# Fitting a nanobody to an aromatic and basic patch of RecX

This site on RecX, a bacterial regulator of RecA, mixes exposed phenylalanines and leucines with lysine and arginine. A binder has to cover the greasy surface without burying charges or backbone groups that lack a partner.

Target sequence: MENDLIPLLNIAFFYLKFRPRTIKETREHLYKKVKTTHWSHEAVDKIIDHLIELKFLDDKVFIDFLVRSRTATKVKGVFAIKQELNRFGIDKELVDKYFANTEINEEKLAKKALTRRWEIIKTLPKQKRFEKALSLLQRRGFNFEISRKTIKKFEEKNDII

Starting nanobody: QVQLVQSGGGLVQAGGSLRLSCAASVRLFGLNVVGWYRQAPGKQRELVADIVGYNNTDYADSGKGRFTISRDNAKNTVYLQMNRLKPEDTAVYYCHALSFISGQSEAWGQGTQVTVSS

Here is the predicted structure of the unmutated complex.
């Protein structure tokens, strides 16, 4: 690595300190950082290639990171996760391959998402409960069938007690 | 799985110095960040210093100007040089590392007691 590029490389390492980043996200970040400097986009591309070689940039690793985050915290359905991955600039083929080889229990995720809000939602009139719960789950990327099934299970528990 | 083995620490009089060492089981360029945290009795664990890349360092205000973090890539070891120690620096010090290279991994050293007497 050229000595002139070490300061730019350190900027990139700092960007990668807190979470995985995509190749696109990192390249665009560094392009912005060099706008008023002597470094060119070619210098940035050399840094990107070096980071890929070192395994600091790997879009497959990013997919796994995002999916784990969106199934453990910020809970979302597969559709919303795929849309988010697309916005991060990951190829659709790579995303599709990941989900073809990974089982995700969307019913369990929808239950997890609704559990956090159910104490408030259950105080509403029955028709309003369904509408509010459905809106929540659909905004989180769960389809109608999964959303309806999940809400029905919560309503059954509420009716028994 | 990243393992961190600490050495150094102990009892020192106020104004003295100590150097803490942390040896990693992997190359340091396999880690996104390495640093030091400390925890005093009854307090939350807090960042002391960290280092990324070749020499990009960050320091908490409590040790700024007195503490220096450094790394030796050949030895896979990170150091915390602590100068002009104060009783308030008394704590258990922990080495910490994050890697995102083969999935997310986080590692902590075993902890080392630093006691600064007045």
């Amino acid at each position: 690595m050229e000595n002139d590029l070490i300061p730019l490389l350190n900027i990139a390492f700092f960007y990668l300190k807190f979470r995985p980043r995509t190749i696109k996200e990192t390249r665009e970040h560094l392009y912005k950082k060099v706008k008023t400097t002597h470094w060119s986009h070619e210098a940035v591309d050399k840094i990107i290639d070096h980071l890929i070689e070192l395994k600091f940039l790997d879009d497959k690793v990013f997919i796994d990171f995002l999916v784990r985050s969106r199934t453990a915290t910020k809970v979302k359905g597969v559709f919303a996760i795929k849309q988010e991955l697309n916005r991060f600039g990951i190829d659709k083929e790579l995303v599709d391959k990941y989900f073809a080889n990974t089982e995700i229990n969307e019913e369990k995720l929808a239950k997890k998402a609704l559990t956090r809000r159910w104490e408030i939602i259950k105080t509403l009139p029955k028709q309003k409960r369904f509408e509010k719960a459905l809106s929540l789950l659909q905004r989180r990327g769960f389809n109608f069938e999964i959303s309806r099934k999940t809400i029905k299970k919560f309503e059954e528990k509420n009716d028994i007690i | 799985q990243v393992q961190l083995v600490q050495s150094g620490g102990g009892l020192v009089q106020a104004g003295g110095s100590l150097r803490l060492s942390c040896a990693a089981s992997v190359r340091l360029f396999g880690l996104n960040v390495v640093g030091w945290y400390r925890q005093a009795p009854g307090k939350q664990r807090e960042l002391v210093a960290d280092i990324v890349g070749y020499n990009n360092t960050d320091y908490a205000d409590s040790g700024k100007g007195r503490f220096t973090i450094s790394r030796d890539n050949a030895k896979n070891t990170v150091y915390l040089q602590m100068n002009r120690l104060k009783p308030e620096d008394t704590a258990v010090y922990y080495c910490h590392a994050l890697s995102f290279i083969s999935g997310q991994s986080e590692a902590w050293g075993q902890g080392t007691q630093v006691t600064v007497s007045s």

All structures and binding effects described here come from computation, not experiment. Numbering is sequential along each chain and follows no antibody scheme. Each variant is built on the working design, the best so far, and compared with it. Edited residues belong to the binder, and the residues they touch belong to the target.

## The loops around the target's F13 and K17

The first variant makes two CDR1 edits, F29→N and N32→L. F29 rests against the target's F13, while N32 hydrogen-bonds to the L16 backbone and touches F56. It scores far below the starting design, with no reliable binding geometry. Giving up an aromatic contact and a hydrogen bond together may be too costly.

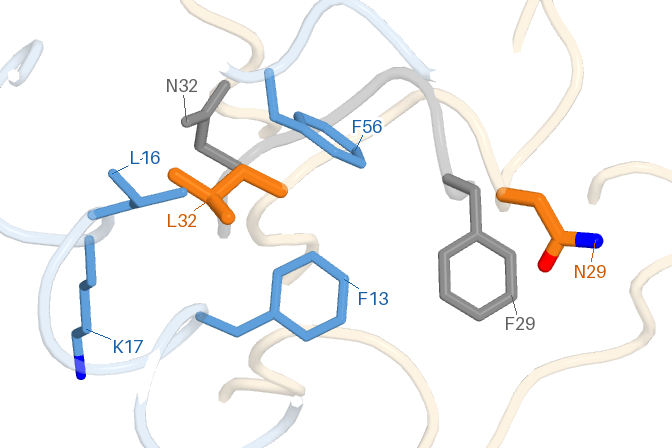
N32→L and F29→N near the target's F13, L16, K17 and F56, with old side chains gray, new ones orange and target residues blue. Only one of the repeated predictions is pictured each time, with dashes for its possible hydrogen bonds; only those that persist from model to model count as bonds in the text.

Next come N32→G, V33→S, V52→I and F100→W. Besides N32's bond to L16, these involve both valines' contacts with K17, V52's with F13, and F100's with F18, R19 and P20. The set is predicted to be very harmful. The binder cannot be placed with confidence, so no single edit can be blamed.

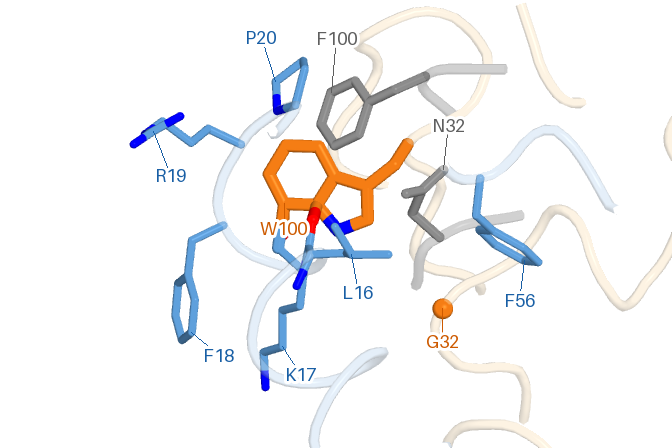
F100→W and N32→G beside the target's L16 to P20 and F56.

V33→F and V52→T change just the two valines flanking the target's K17. This variant scores far below the working design and has no dependable pose. A ring may crowd the lysine, or threonine may be too polar beside F13.

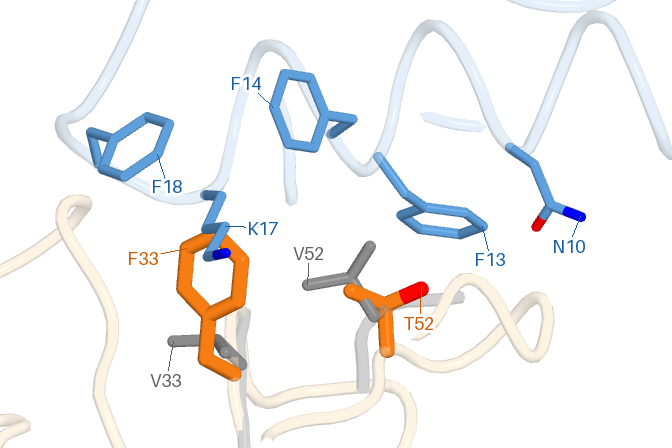
V33→F and V52→T laid onto the earlier pose, near the target's F13, F14 and K17.

F29→R, V52→P, Y54→W and F100→Y span all three loops. F29, V52 and Y54 share the target's F13; Y54 also reaches I6, L9 and N10, and F100 covers F18 to P20. The predicted harm is large, and the docking becomes uncertain. Proline could distort CDR2, though it is only one suspect.

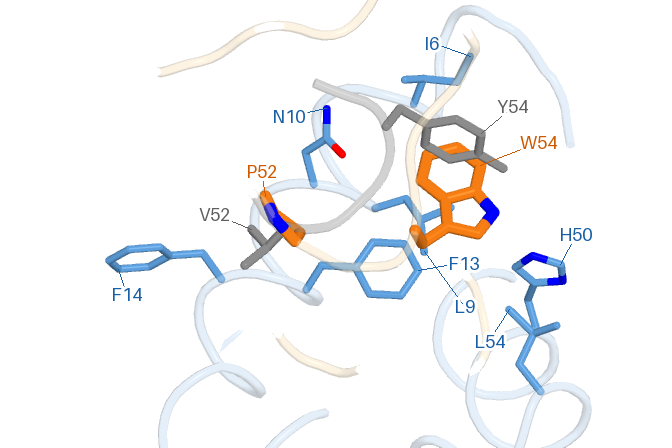
Y54→W and V52→P laid onto the earlier pose, by the target's I6, L9, N10 and F13.

F29→L, N32→I, V52→I and I101→L put aliphatic side chains where the old ones meet F13, L16, K17, K55 and F56. The result falls far below the working design, without a credible pose. Hydrophobic character alone is apparently not enough.

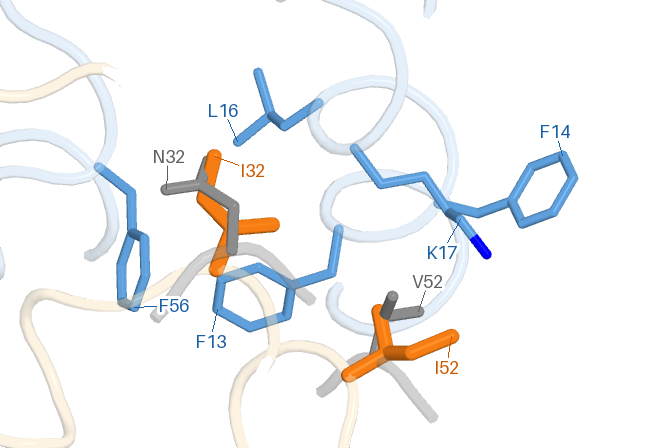
N32→I and V52→I near the target's F13, L16, K17 and F56.

## CDR1, CDR3 and the target's F56 flank

F29→N returns alongside Q104→R, which replaces a CDR3 glutamine lying against the target's F65. F29 again starts on F13. The pair is predicted to be harmful. The binder docks differently, with N29 making a backbone hydrogen bond to R68 and R104 only grazing L16, K17 and F18. Losing the F13 contact may contribute to the move.

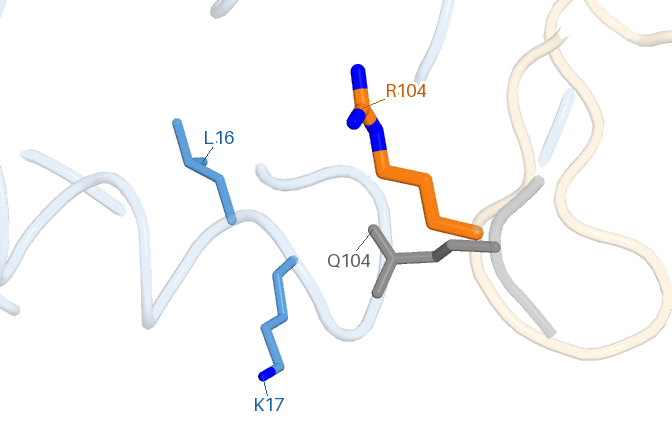
Q104→R by the target's L16 and K17, with the old binder laid onto the new pose.

L31→M and G53→Y alter marginal positions: L31 brushes F56, and G53 brushes N10 and F13. The variant scores far below the working design, and no convincing complex emerges. Glycine may be supplying a tight turn or clearance that tyrosine cannot.

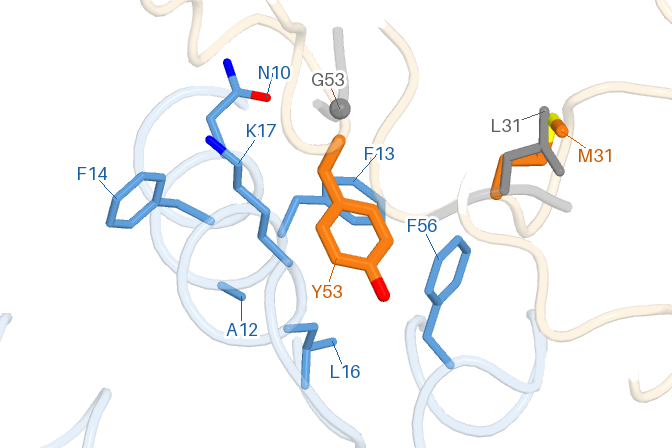
G53→Y and L31→M laid onto the earlier pose, near the target's N10, F13 and F56.

The next variant combines G30→D, N32→L, F100→I and Q104→R. G30 has no steady contact, N32 meets the L16 backbone and F56, F100 covers F18 to P20, and Q104 touches F65. It scores above the start and becomes the working design.

L32 now nestles among the target's F13, L16, K17 and F56, and I100 joins it against L16 and F56. R104 takes over the R19 and P20 surface and hydrogen-bonds to the backbone of L16 and K17, while D30 only skims F56. The binder's F29 loses F13, and its Y54 loses I6 and the backbone bond to N10.

The edits plausibly cooperate: a smaller residue at 100 could admit arginine, which takes up the backbone bonding that leucine cannot provide. N32→L and Q104→R each appeared in a poorer variant, but both times with F29→N, so credit stays with the group.

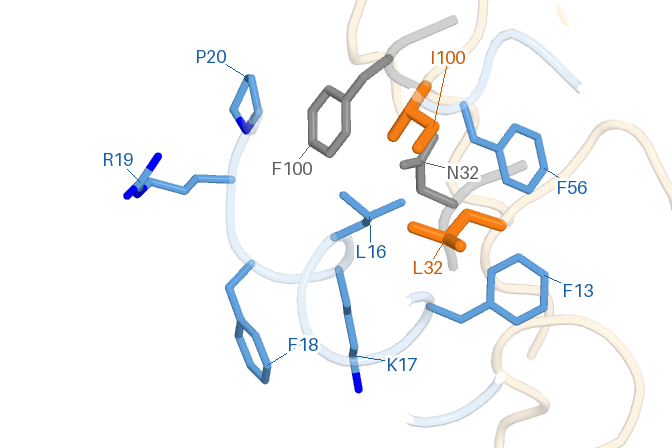
F100→I and N32→L among the target's F13, L16 to P20 and F56.

## Contacts from the target's N10 to V61

G53→L, N55→Q, N56→S and R104→Q follow. G53 lightly touches F13, N55 hydrogen-bonds to N10, N56 skims N10, and R104 holds the L16 and K17 backbone. Together they are predicted to be very harmful, leaving the pose unresolved. Glutamine may not reproduce arginine's reach, and position 53 again loses its glycine.

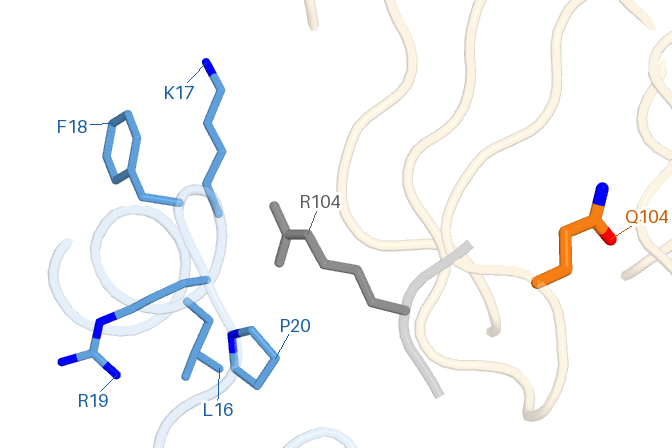
R104→Q laid onto the earlier pose, beside the target's L16 to P20.

In D30→S, N55→D, L98→F and S102→G, only N55 has a firm partner, the target's N10; the others brush F56, K17 and V61, respectively. This variant scores far below the working design and cannot be docked reliably. Aspartate's lack of a side-chain hydrogen-bond donor is one possible cause, crowding by F98 another.

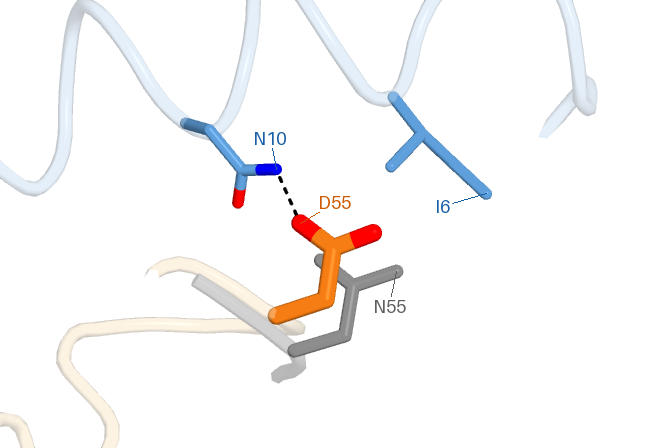
N55→D near the target's I6 and N10.

D30→T, V33→I, I101→L and G103→F change residues that, in turn, skim F56, touch K17, lie against K55 and F56, and skim V61. The prediction is of substantial harm. L101 spreads to L57, D58 and V61, and F103 covers K17 to P20, but the pose shifts. The binder's L32 leaves F13 and L16, its N55 loses N10, and its R104 approaches the target's like-charged R68. The new contacts seem to come at the expense of better ones.

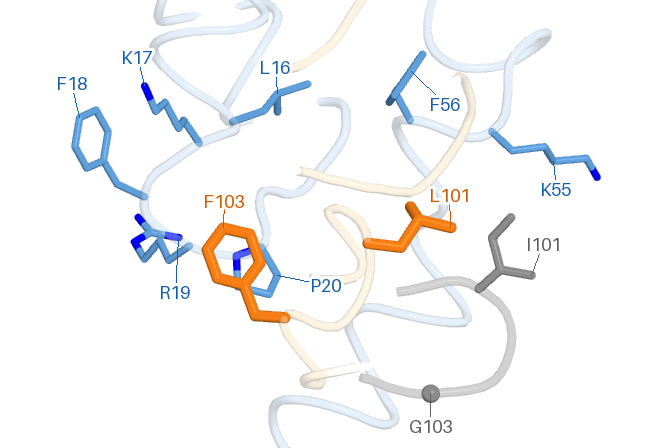
I101→L and G103→F near the target's K17 to P20, K55 and F56, with the old binder laid onto the new pose.

## The target's K17 and the surfaces on either side

D50→W, G53→V, Y54→W and N55→F make CDR2 bulkier. D50 forms a salt bridge with K17, G53 grazes F13, Y54 lies against L9 and F13 while hydrogen-bonding to H50, and N55 bonds to N10. The variant lands far below the working design, with no trustworthy pose. Lost polar partners and crowding could both contribute.

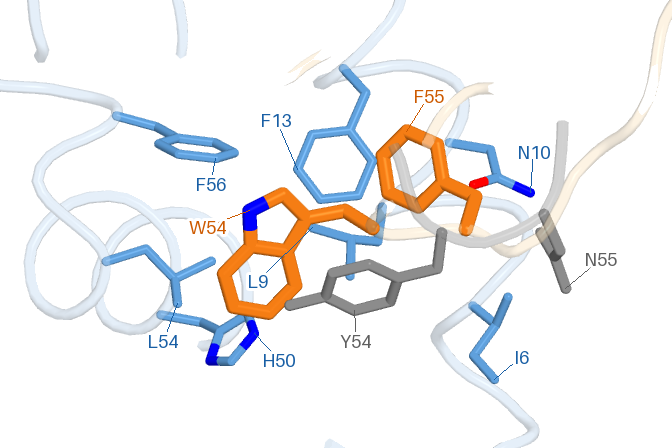
Y54→W and N55→F laid onto the earlier pose, by the target's L9, N10, F13 and H50.

D50→L and N56→P replace the acid paired with K17 and an asparagine at the edge of N10. They are predicted to be very harmful, and the placement is again uncertain. Leucine would leave the lysine without its countercharge, though proline might also strain the loop.

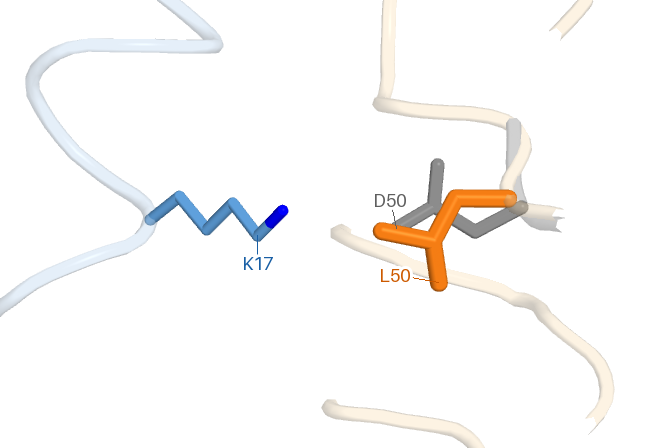
D50→L laid onto the earlier pose, beside the target's K17.

I101→L and S102→T are conservative CDR3 edits, at residues that contact K55 and F56 and brush V61, respectively. The pair scores far below the working design. L101 keeps K55 but loses F56, T102 has no steady partner, and the binder's I100 slips off L16. Side-chain branching appears to matter to this loop's fit.

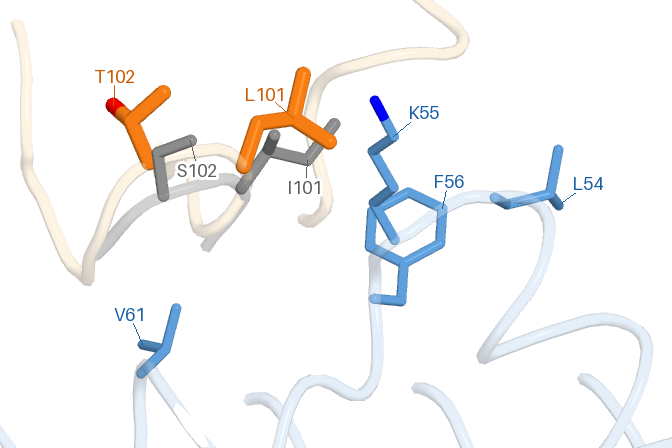
I101→L and S102→T near the target's K55, F56 and V61.

F29→L, L32→M, I101→L and R104→E come next. F29 now only skims F56, L32 fills the patch between F13 and F56, I101 meets K55 and F56, and R104 bonds to the backbone. The predicted effect is strongly harmful, with no settled geometry. Glutamate cannot donate arginine's hydrogen bonds, which may explain part of it.

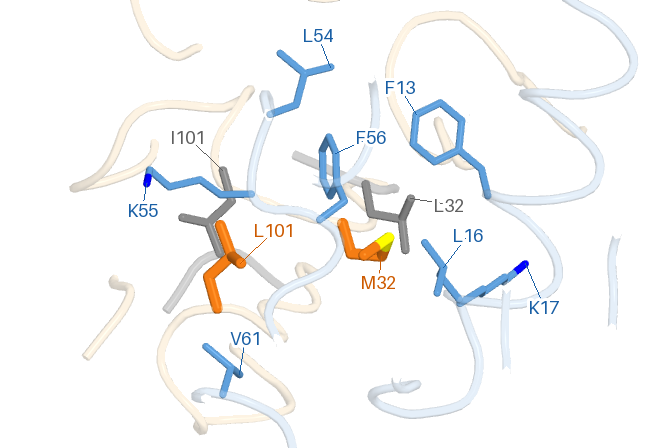
L32→M and I101→L by the target's F13, L16, K17, K55 and F56.

D50→E lengthens the acid paired with K17, and S102→G trims a residue grazing V61. This combination is predicted to be helpful and becomes the working design. E50 keeps the salt bridge and G102 still grazes V61, so the contacts do not explain the gain. Glutamate may reach more comfortably, or glycine may relax CDR3.

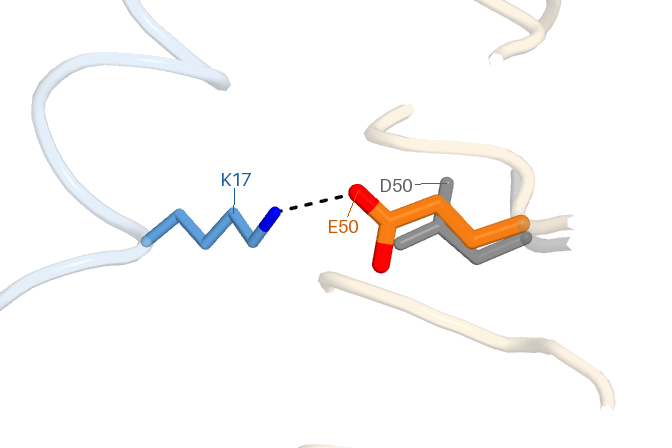
D50→E beside the target's K17.

## The target's L9, F13 and H50

Y54→L and I101→F remove a ring from one loop and add one to another. Y54 contacts L9 and F13 and bonds to H50; I101 sits against K55 and F56. The variant scores far below the working design. The binder's L54 keeps L9 and F13 and gains a backbone bond to N10, but loses H50. F101 finds no steady contact, L32 loses K17 and I100 loses L16, suggesting a loosened hydrophobic cluster.

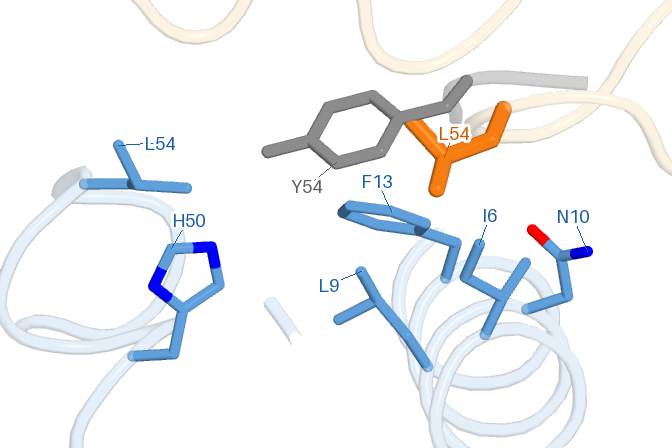
Y54→L near the target's L9, N10, F13 and H50.

L32→V and Y54→H shrink the leucine touching F13, L16, K17 and F56 and the tyrosine touching L9, F13 and H50. The pair is predicted to be harmful. V32 no longer reaches L16, and H54 trades the tyrosine's contacts for a backbone bond to N10. The binder's V52 picks up F14, apparently too little to compensate.

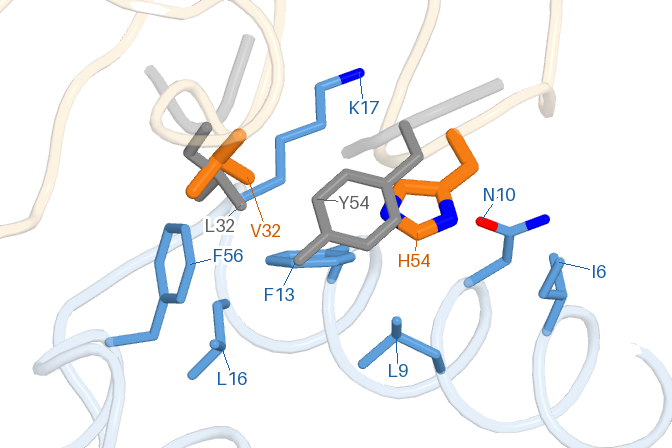
L32→V and Y54→H among the target's L9, N10, F13, L16 and F56.

## What the site asks of a binder

The best design carries G30→D, N32→L, D50→E, F100→I, Q104→R and S102→G. It scores far above the start, and its predicted interface is confident.

Final nanobody: QVQLVQSGGGLVQAGGSLRLSCAASVRLFDLLVVGWYRQAPGKQRELVAEIVGYNNTDYADSGKGRFTISRDNAKNTVYLQMNRLKPEDTAVYYCHALSIIGGRSEAWGQGTQVTVSS

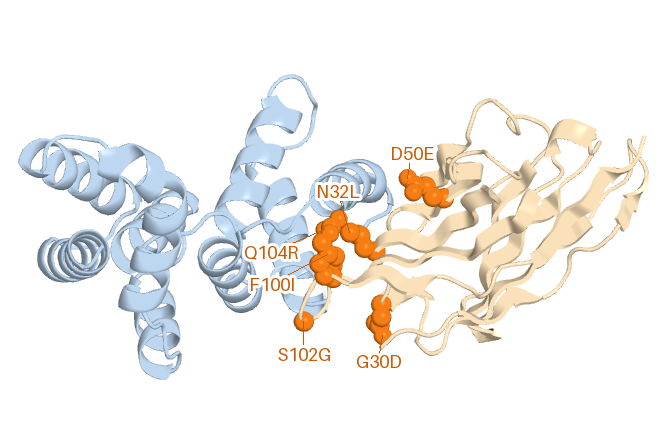
The final complex, with the target pale blue, the binder pale orange and side chains that differ from the start as orange spheres.

The predictions favor a closely fitted aliphatic cluster: the binder's L32, I100 and I101 over the target's L16 and F56, with L32 and V52 against F13. The target's K17 suits an acid at binder position 50, with V33 and L98 alongside. Arginine at 104 supplies hydrogen bonds to the L16 and K17 backbone, while Y54 covers L9 and F13 and bonds to H50, and N55 pairs with N10.

They disfavor variants that remove the acid, replace G53, add bulk to CDR2 or exchange I101, even for leucine. Since edits always come in groups, these preferences are inferences. Extra hydrophobic contact appears not to pay when it displaces the central cluster and its polar partners.